A minibinder against a Hydra GRIP and coiled-coil protein

The starting design was a 70-residue helical minibinder set against GRIP and coiled-coil domain-containing protein 2-like from Hydra vulgaris, possibly a single domain of that protein. All structures and outcomes here were computed, not measured, with each effect judged by comparing predicted interfaces.

Target sequence: MNSQIKKNEHVTVLLRESEANSSRLDDQVKLLKDEIRRLERNVEREQALSNLEYLKNVIIKFLKVGSMEREQLIPVLCTMLKLSNEEKQFLLEYAKGAESDSGGQGNTWTNYMYRWAGVS

Starting binder sequence: SRRRELKRIIERLVEAETEEEAERAFSAAQELYDEAMRDGISVNDPIVQGILRVRMAAGILRRVYRALNN

Predicted starting complex, target first:
Amino acid sequence: MNSQIKKNEHVTVLLRESEANSSRLDDQVKLLKDEIRRLERNVEREQALSNLEYLKNVIIKFLKVGSMEREQLIPVLCTMLKLSNEEKQFLLEYAKGAESDSGGQGNTWTNYMYRWAGVS
Amino acid sequence: SRRRELKRIIERLVEAETEEEAERAFSAAQELYDEAMRDGISVNDPIVQGILRVRMAAGILRRVYRALNN
């Protein structure tokens, strides 16, 4: 009779210890999951910053290079800036107008803008 | 004249190195457009079309510099 009561008390203690250990592990899992999400956001931010530097270089090149290279950059600009179809058509027309610049070399962005805007 | 003012906006835009400078070029083009519309100039007039083209270019550059500042 008393032996059965002591066995039940011992099992109850073991269960409470197991439940406490499980709760502690659950807390650790939650903390680790939060850290993983934080690291994932940091990776996404670093990738976005790398894309922004690439986009800056694309813009600078677009402003400073000849017309043929400009056309190759337009798809990249449209994708990275999320440009509307109207803005894309504008850039395509700009690039075509730049191809009409005979003999032009170097950074002639100002002259292209004058001609393309109709104020040259 | 509107033509001369548009040339100045273009020069400002080409030399813009910050979001604030691109925004100023955009706003100047917008103001020039609004003035032309108040004066009854057709939207199909070449000068109005030029203003709209410059405003769009300024908007694109503004988006670029805004992204770089984040």

The binder engaged the target through its first and third helices. The first lay along the target's C-terminal stretch, from Trp109 to Val119. The third ran from the target's Trp116, past Glu86, Glu87 and Phe90, to Ile59 and Lys56.

Round 1. Arg53→Asn changed a third-helix residue that lay against the target's Trp116 and hydrogen-bonded to its backbone. The modeled complex suggested looser binding than for the starting design. No reliable pose emerged. Asparagine was probably too short to cover the indole ring and reach the backbone as arginine had.

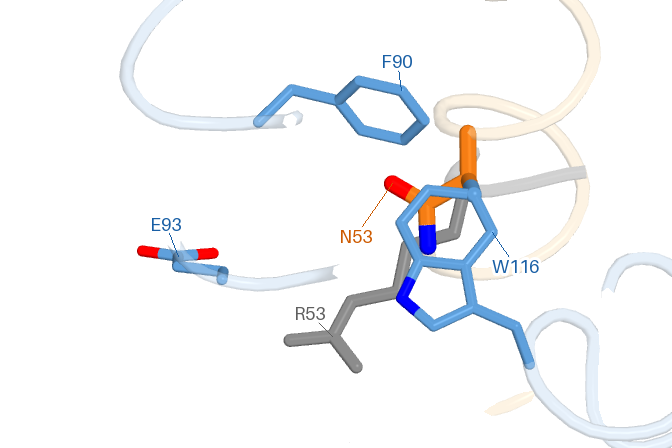
Arg53→Asn near the target's Phe90, Glu93 and Trp116, with the old side chain gray, the new one orange and target residues blue. These views use one predicted model apiece and draw its polar contacts as dashes; the description keeps to bonds found in a majority of the models.

Round 2. Met56→Ile altered a third-helix position resting on the target's Glu86, Glu87 and Phe90. The model left the interface about as strong as before, so the starting design was kept. Isoleucine still touched the glutamates but missed Phe90, and the binder's Leu6 slipped off the target's Val119. A shorter hydrophobic side chain apparently sufficed here.

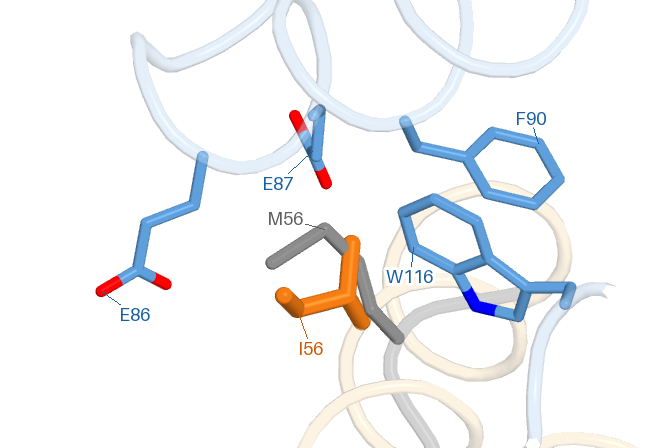
Met56→Ile with the target's Glu86, Glu87, Phe90 and Trp116.

Round 3. Leu6→Arg/Pro46→Thr replaced a first-helix leucine touching the target's Val119 and a third-helix proline that only grazed Ala117. Carrying both, the predicted complex appeared less stable than the starting one. The binder could not be placed with confidence. A charge beside the valine or an altered start to the third helix could have been responsible.

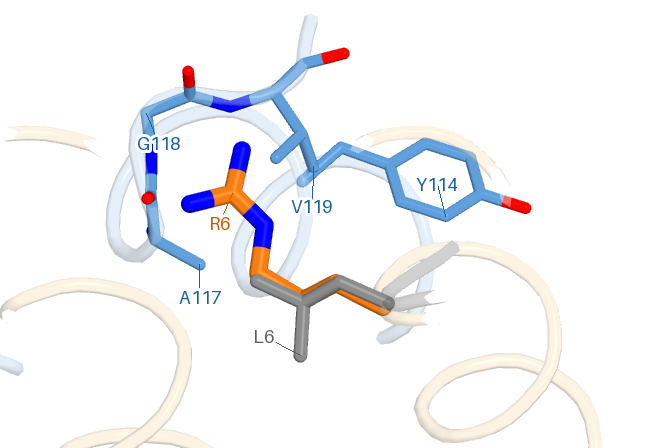
Leu6→Arg, with the variant laid onto the earlier pose, near the target's Tyr114, Ala117 and Val119.

Round 4. Leu13→Asn/Leu61→Met changed a first-helix residue that brushed the target's Met113 and a third-helix residue with no consistent target contact. Given this pair, the binder was expected to bind about as well as the starting design, which was retained. Asn13 and Met61 remained just as peripheral, which may explain the tolerance, although the binder's Leu6 again lost Val119.

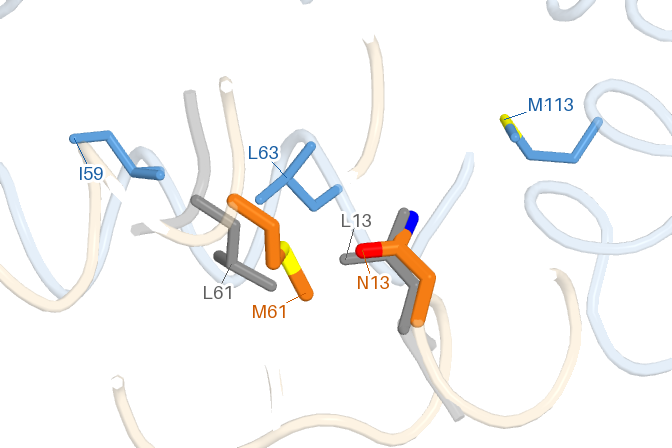
Leu13→Asn/Leu61→Met with the target's Ile59, Leu63 and Met113.

Round 5. Val64→Met lengthened a side chain late in the third helix that had touched only the target's Ile59. Predicted binding improved, and this became the best design so far. Methionine kept Ile59 and reached Phe62, Leu77, Leu81 and Leu91. The binder's Leu68 also settled against the target's Ile59 and Ile60, and the backbone of its Asn70 hydrogen-bonded to Lys56. The long, flexible side chain seemed to fill a hydrophobic pocket that valine had only capped.

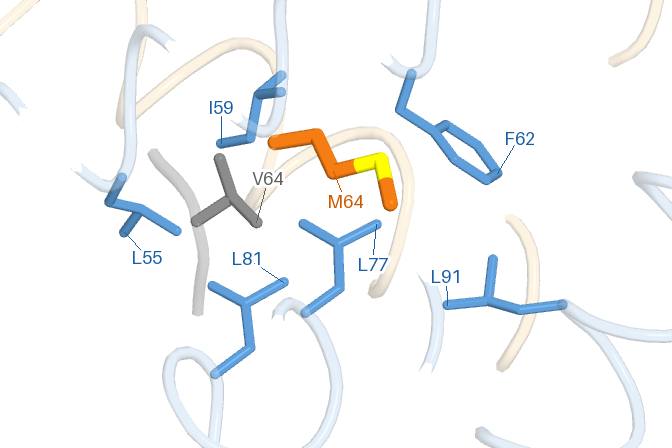
Val64→Met among the target's Ile59, Phe62, Leu77, Leu81 and Leu91.

Round 6. Met56→His replaced a methionine that now lay against the target's Trp116 as well as Glu86, Glu87 and Phe90. The modeled complex pointed to looser binding than for the best design so far, and its pose was uncertain. Since isoleucine had been tolerated, the likely trouble was a rigid, polar ring on a surface that suited aliphatic side chains.

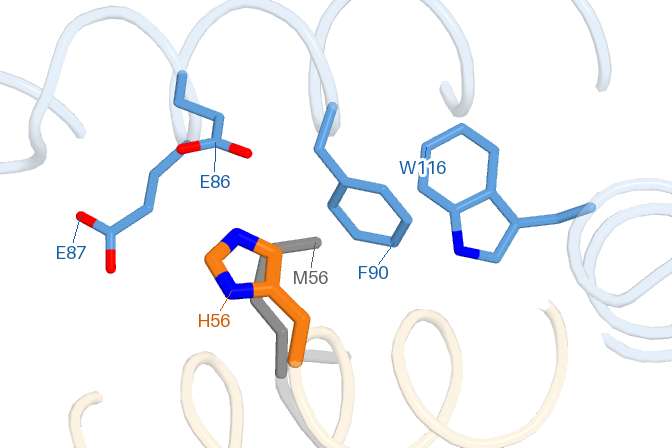
Met56→His with the target's Glu86, Glu87, Phe90 and Trp116.

Round 7. Ile60→Met changed the binder residue a helical turn further along, which sat on the target's Glu87 and Phe90. According to the model, the interface weakened. Methionine kept Phe90 and reached Leu83 and Leu91, but it left Glu87, and the binder's Met64 lost Phe62. The longer side chain may have crowded its neighbor in the pocket.

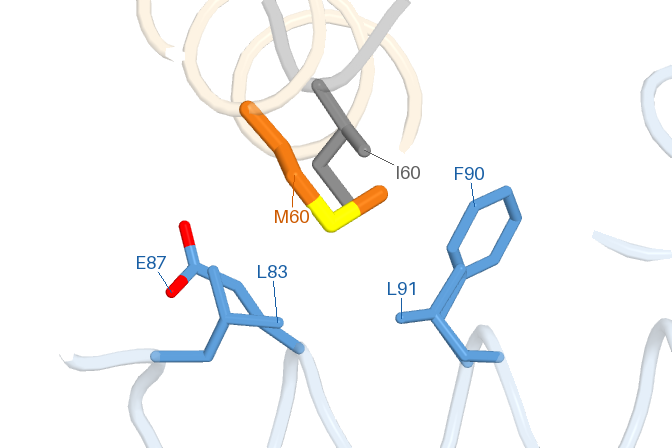
Ile60→Met with the target's Leu83, Glu87, Phe90 and Leu91.

Round 8. Arg3→Gln/Lys7→Phe removed two positive charges from the first helix. Both residues had touched the target's Val119, and Lys7 had also hydrogen-bonded to its backbone and lain along Tyr114. With these substitutions, the predicted complex appeared far less stable than the best design so far. No trustworthy pose was found. Phenylalanine could not supply lysine's hydrogen bond, and the charges may have suited the nearby target C-terminus, but neither substitution was tested alone.

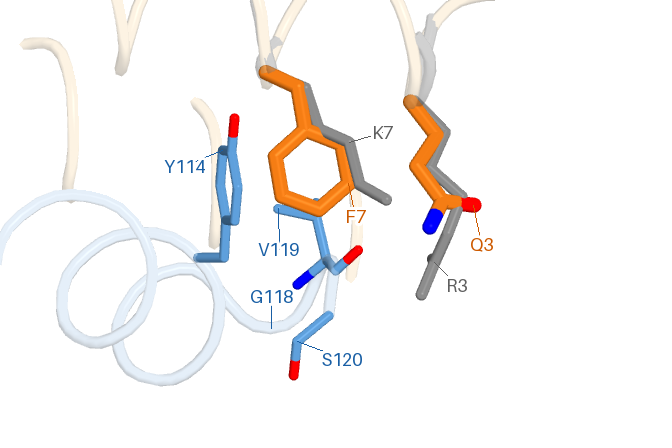
Arg3→Gln/Lys7→Phe, with the variant laid onto the earlier pose, near the target's Tyr114, Val119 and Ser120.

Round 9. Met64→Ser shortened the side chain lodged among the target's Ile59, Phe62, Leu77, Leu81 and Leu91. The binder was expected to bind far worse with it, and the model settled on no dependable arrangement. A small polar residue presumably left the pocket empty, without even the hydrophobic cover that valine had offered.

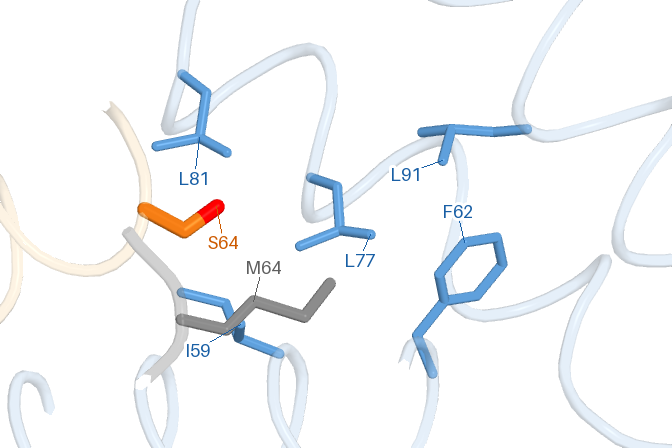
Met64→Ser with the target's Ile59, Phe62, Leu77, Leu81 and Leu91.

Round 10. Arg53→Asp/Ala57→Tyr replaced the arginine that touched and hydrogen-bonded to the target's Trp116, along with an alanine tucked against Phe90 and Trp116. Predicted binding deteriorated sharply, leaving the pose unresolved. Aspartate shared the short reach of the earlier asparagine and put a negative charge near an acidic stretch of the target. Tyrosine may also have been too bulky, though the effects could not be separated.

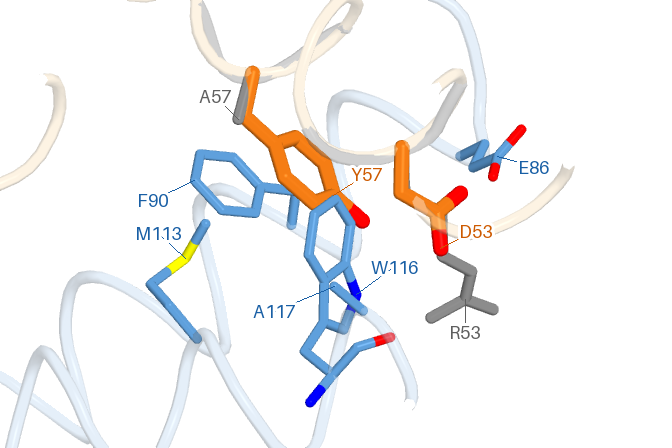
Arg53→Asp/Ala57→Tyr, with the variant laid onto the earlier pose, near the target's Glu86, Phe90, Met113 and Trp116.

Round 11. Ala57→Gln/Met64→Val enlarged the alanine beside the target's Phe90 and Trp116 and restored the original valine at the hydrophobic pocket. The modeled complex suggested little change in binding, so the best design so far stayed in place. Val64 touched only Ile59 and Leu81, and the binder's Leu68 lost the target's Ile59 and Ile60. Gln57, however, stretched across Phe90, Tyr94 and Met113. Because valine had fared worse than methionine with alanine at position 57, glutamine plausibly made up the difference.

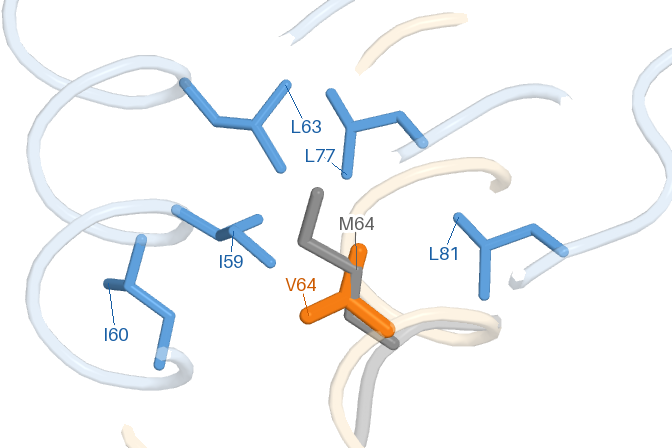
Met64→Val, with the old binder laid onto the new pose, near the target's Ile59, Leu63, Leu77 and Leu81.

Round 12. Val14→Leu/Ala67→Glu enlarged a first-helix residue touching the target's Trp109 and a third-helix residue touching Leu55. The model indicated a stronger interface, and the pair was carried forward. Leu14 added Thr110 and Met113, while Glu67 added Ile59 and Leu81, presumably through the nonpolar part of its side chain. The binder's Arg63 gave up a salt bridge with the target's Glu87 and lay against Leu81, and its Tyr65 met Leu63. Broader coverage in both areas may have helped, but neither substitution could be credited alone.

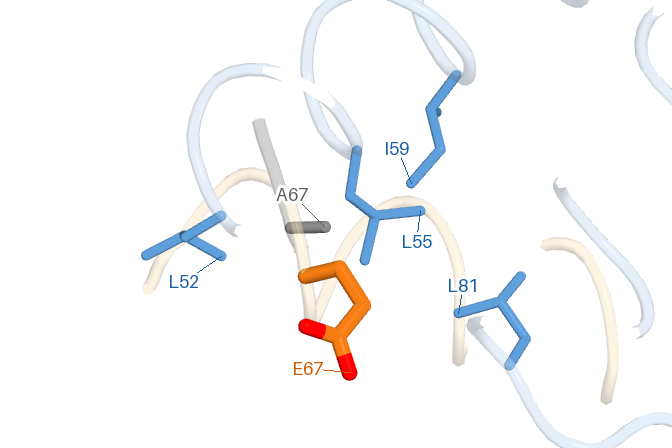
Ala67→Glu with the target's Leu52, Leu55, Ile59 and Leu81.

Round 13. Met64→Asn revisited the pocket residue, whose contacts now included the target's Leu63 alongside Ile59, Phe62, Leu77, Leu81 and Leu91. Carrying it, the predicted complex appeared far less stable than the best design so far and had no well-defined pose. As with serine, the likely cost was putting a polar group among side chains that offered it no hydrogen bonds.

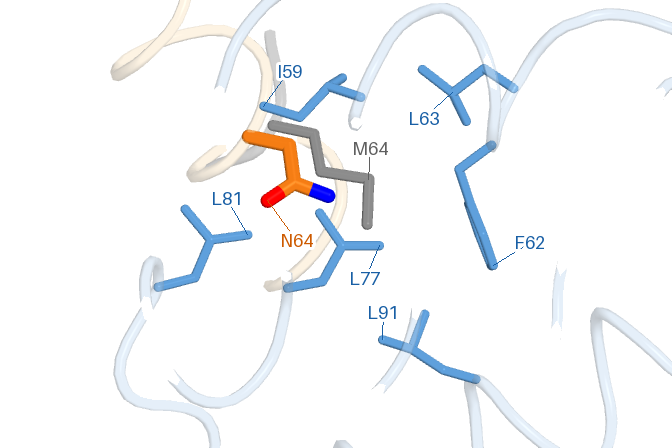
Met64→Asn, with the variant laid onto the earlier pose, among the target's Ile59, Phe62, Leu63, Leu77, Leu81 and Leu91.

Round 14. Ile60→Val trimmed one carbon from the binder residue resting on the target's Glu87 and Phe90. With this substitution the binder was expected to bind far better, and it became the best design so far. Valine kept both contacts and added Leu91. Meanwhile the binder's Arg3 and Arg53 lost their hydrogen bonds to the target backbone, and Met64 lost Leu81, so the contacts did not explain the size of the gain. Together with the methionine result, it suggested a tight spot where less bulk let the helix seat better.

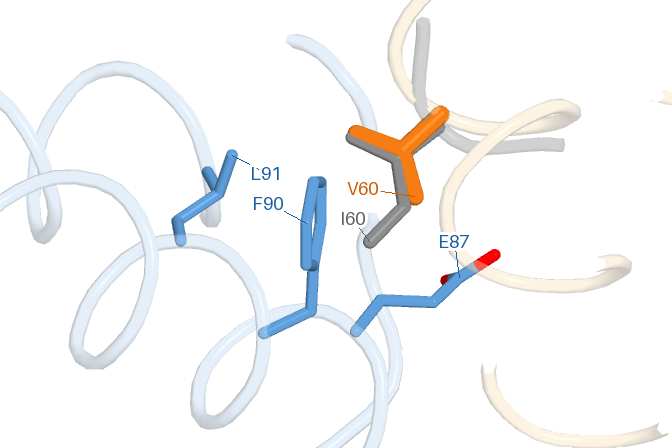
Ile60→Val with the target's Glu87, Phe90 and Leu91.

Round 15. Lys7→Val/Met56→Lys replaced the lysine lying along the target's Tyr114 and Val119 and the methionine spanning Glu86, Glu87, Phe90 and Trp116. Predicted binding fell steeply, and no credible pose was obtained. Valine may have lacked the reach needed at position 7, or lysine may have been too polar for the aromatic rings at position 56, despite the glutamates nearby.

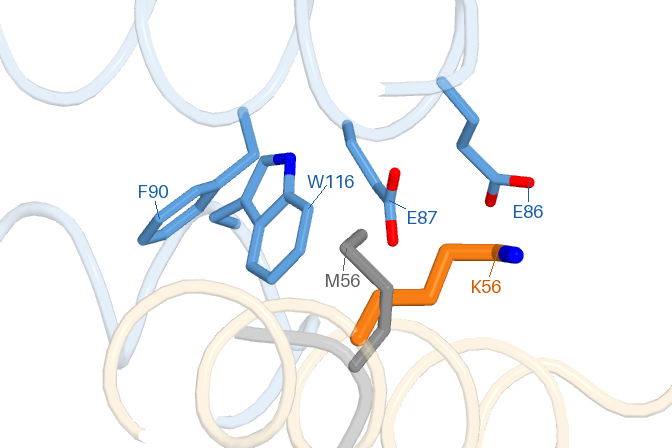
Met56→Lys with the target's Glu86, Glu87, Phe90 and Trp116.

Round 16. Leu14→Thr changed the first-helix residue then nestled among the target's Tyr94, Trp109, Thr110 and Met113. The modeled complex suggested much looser binding than for the best design so far. Threonine still touched Trp109, Thr110 and Met113, and it hydrogen-bonded to Thr110 and, through its own backbone, to Trp109. It lost Tyr94, however, and the binder's Met64 lost Leu77. The new hydrogen bonds apparently could not replace leucine's hydrophobic bulk.

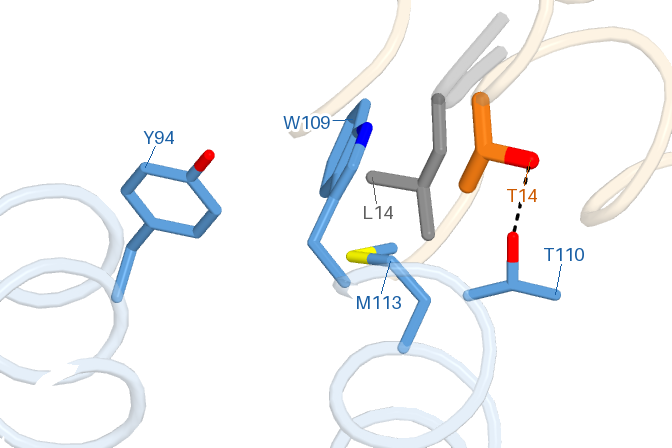
Leu14→Thr with the target's Tyr94, Trp109, Thr110 and Met113.

The best design overall came from round 14 and carried Val14→Leu/Ile60→Val/Met64 in place of the original Val64, together with Ala67→Glu. Its interface was modeled with confidence, and it was predicted to bind far better than the starting design.

Final binder sequence: SRRRELKRIIERLLEAETEEEAERAFSAAQELYDEAMRDGISVNDPIVQGILRVRMAAGVLRRMYRELNN

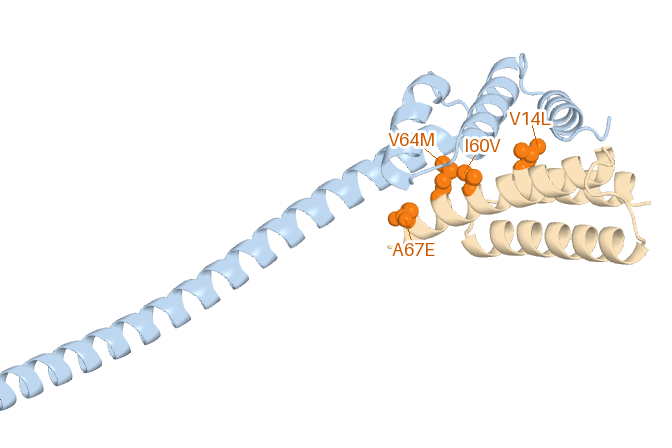
The whole final complex, with the target pale blue, the binder pale orange and the side chains that differ from the start as orange spheres.

For this target, the predictions favored hydrophobic side chains sized to each site. Binder position 64 did best with methionine reaching toward the target's Ile59, Phe62 and Leu77, and very poorly with serine or asparagine. Position 60, over Glu87, Phe90 and Leu91, favored compact valine over isoleucine, and isoleucine over methionine. Position 14 favored leucine over polar threonine beside Tyr94, Trp109 and Met113. Position 56 accepted methionine or isoleucine but not histidine.

The predictions also favored keeping a long arginine at position 53 against the target's Trp116. More tentatively, since they were changed only in pairs, they favored retaining the binder's Arg3, Leu6 and Lys7 near the target's Val119, along with Glu67 and either alanine or glutamine at position 57. The main things to avoid were short polar residues on the hydrophobic patches and extra length at position 60, even where these brought new contacts.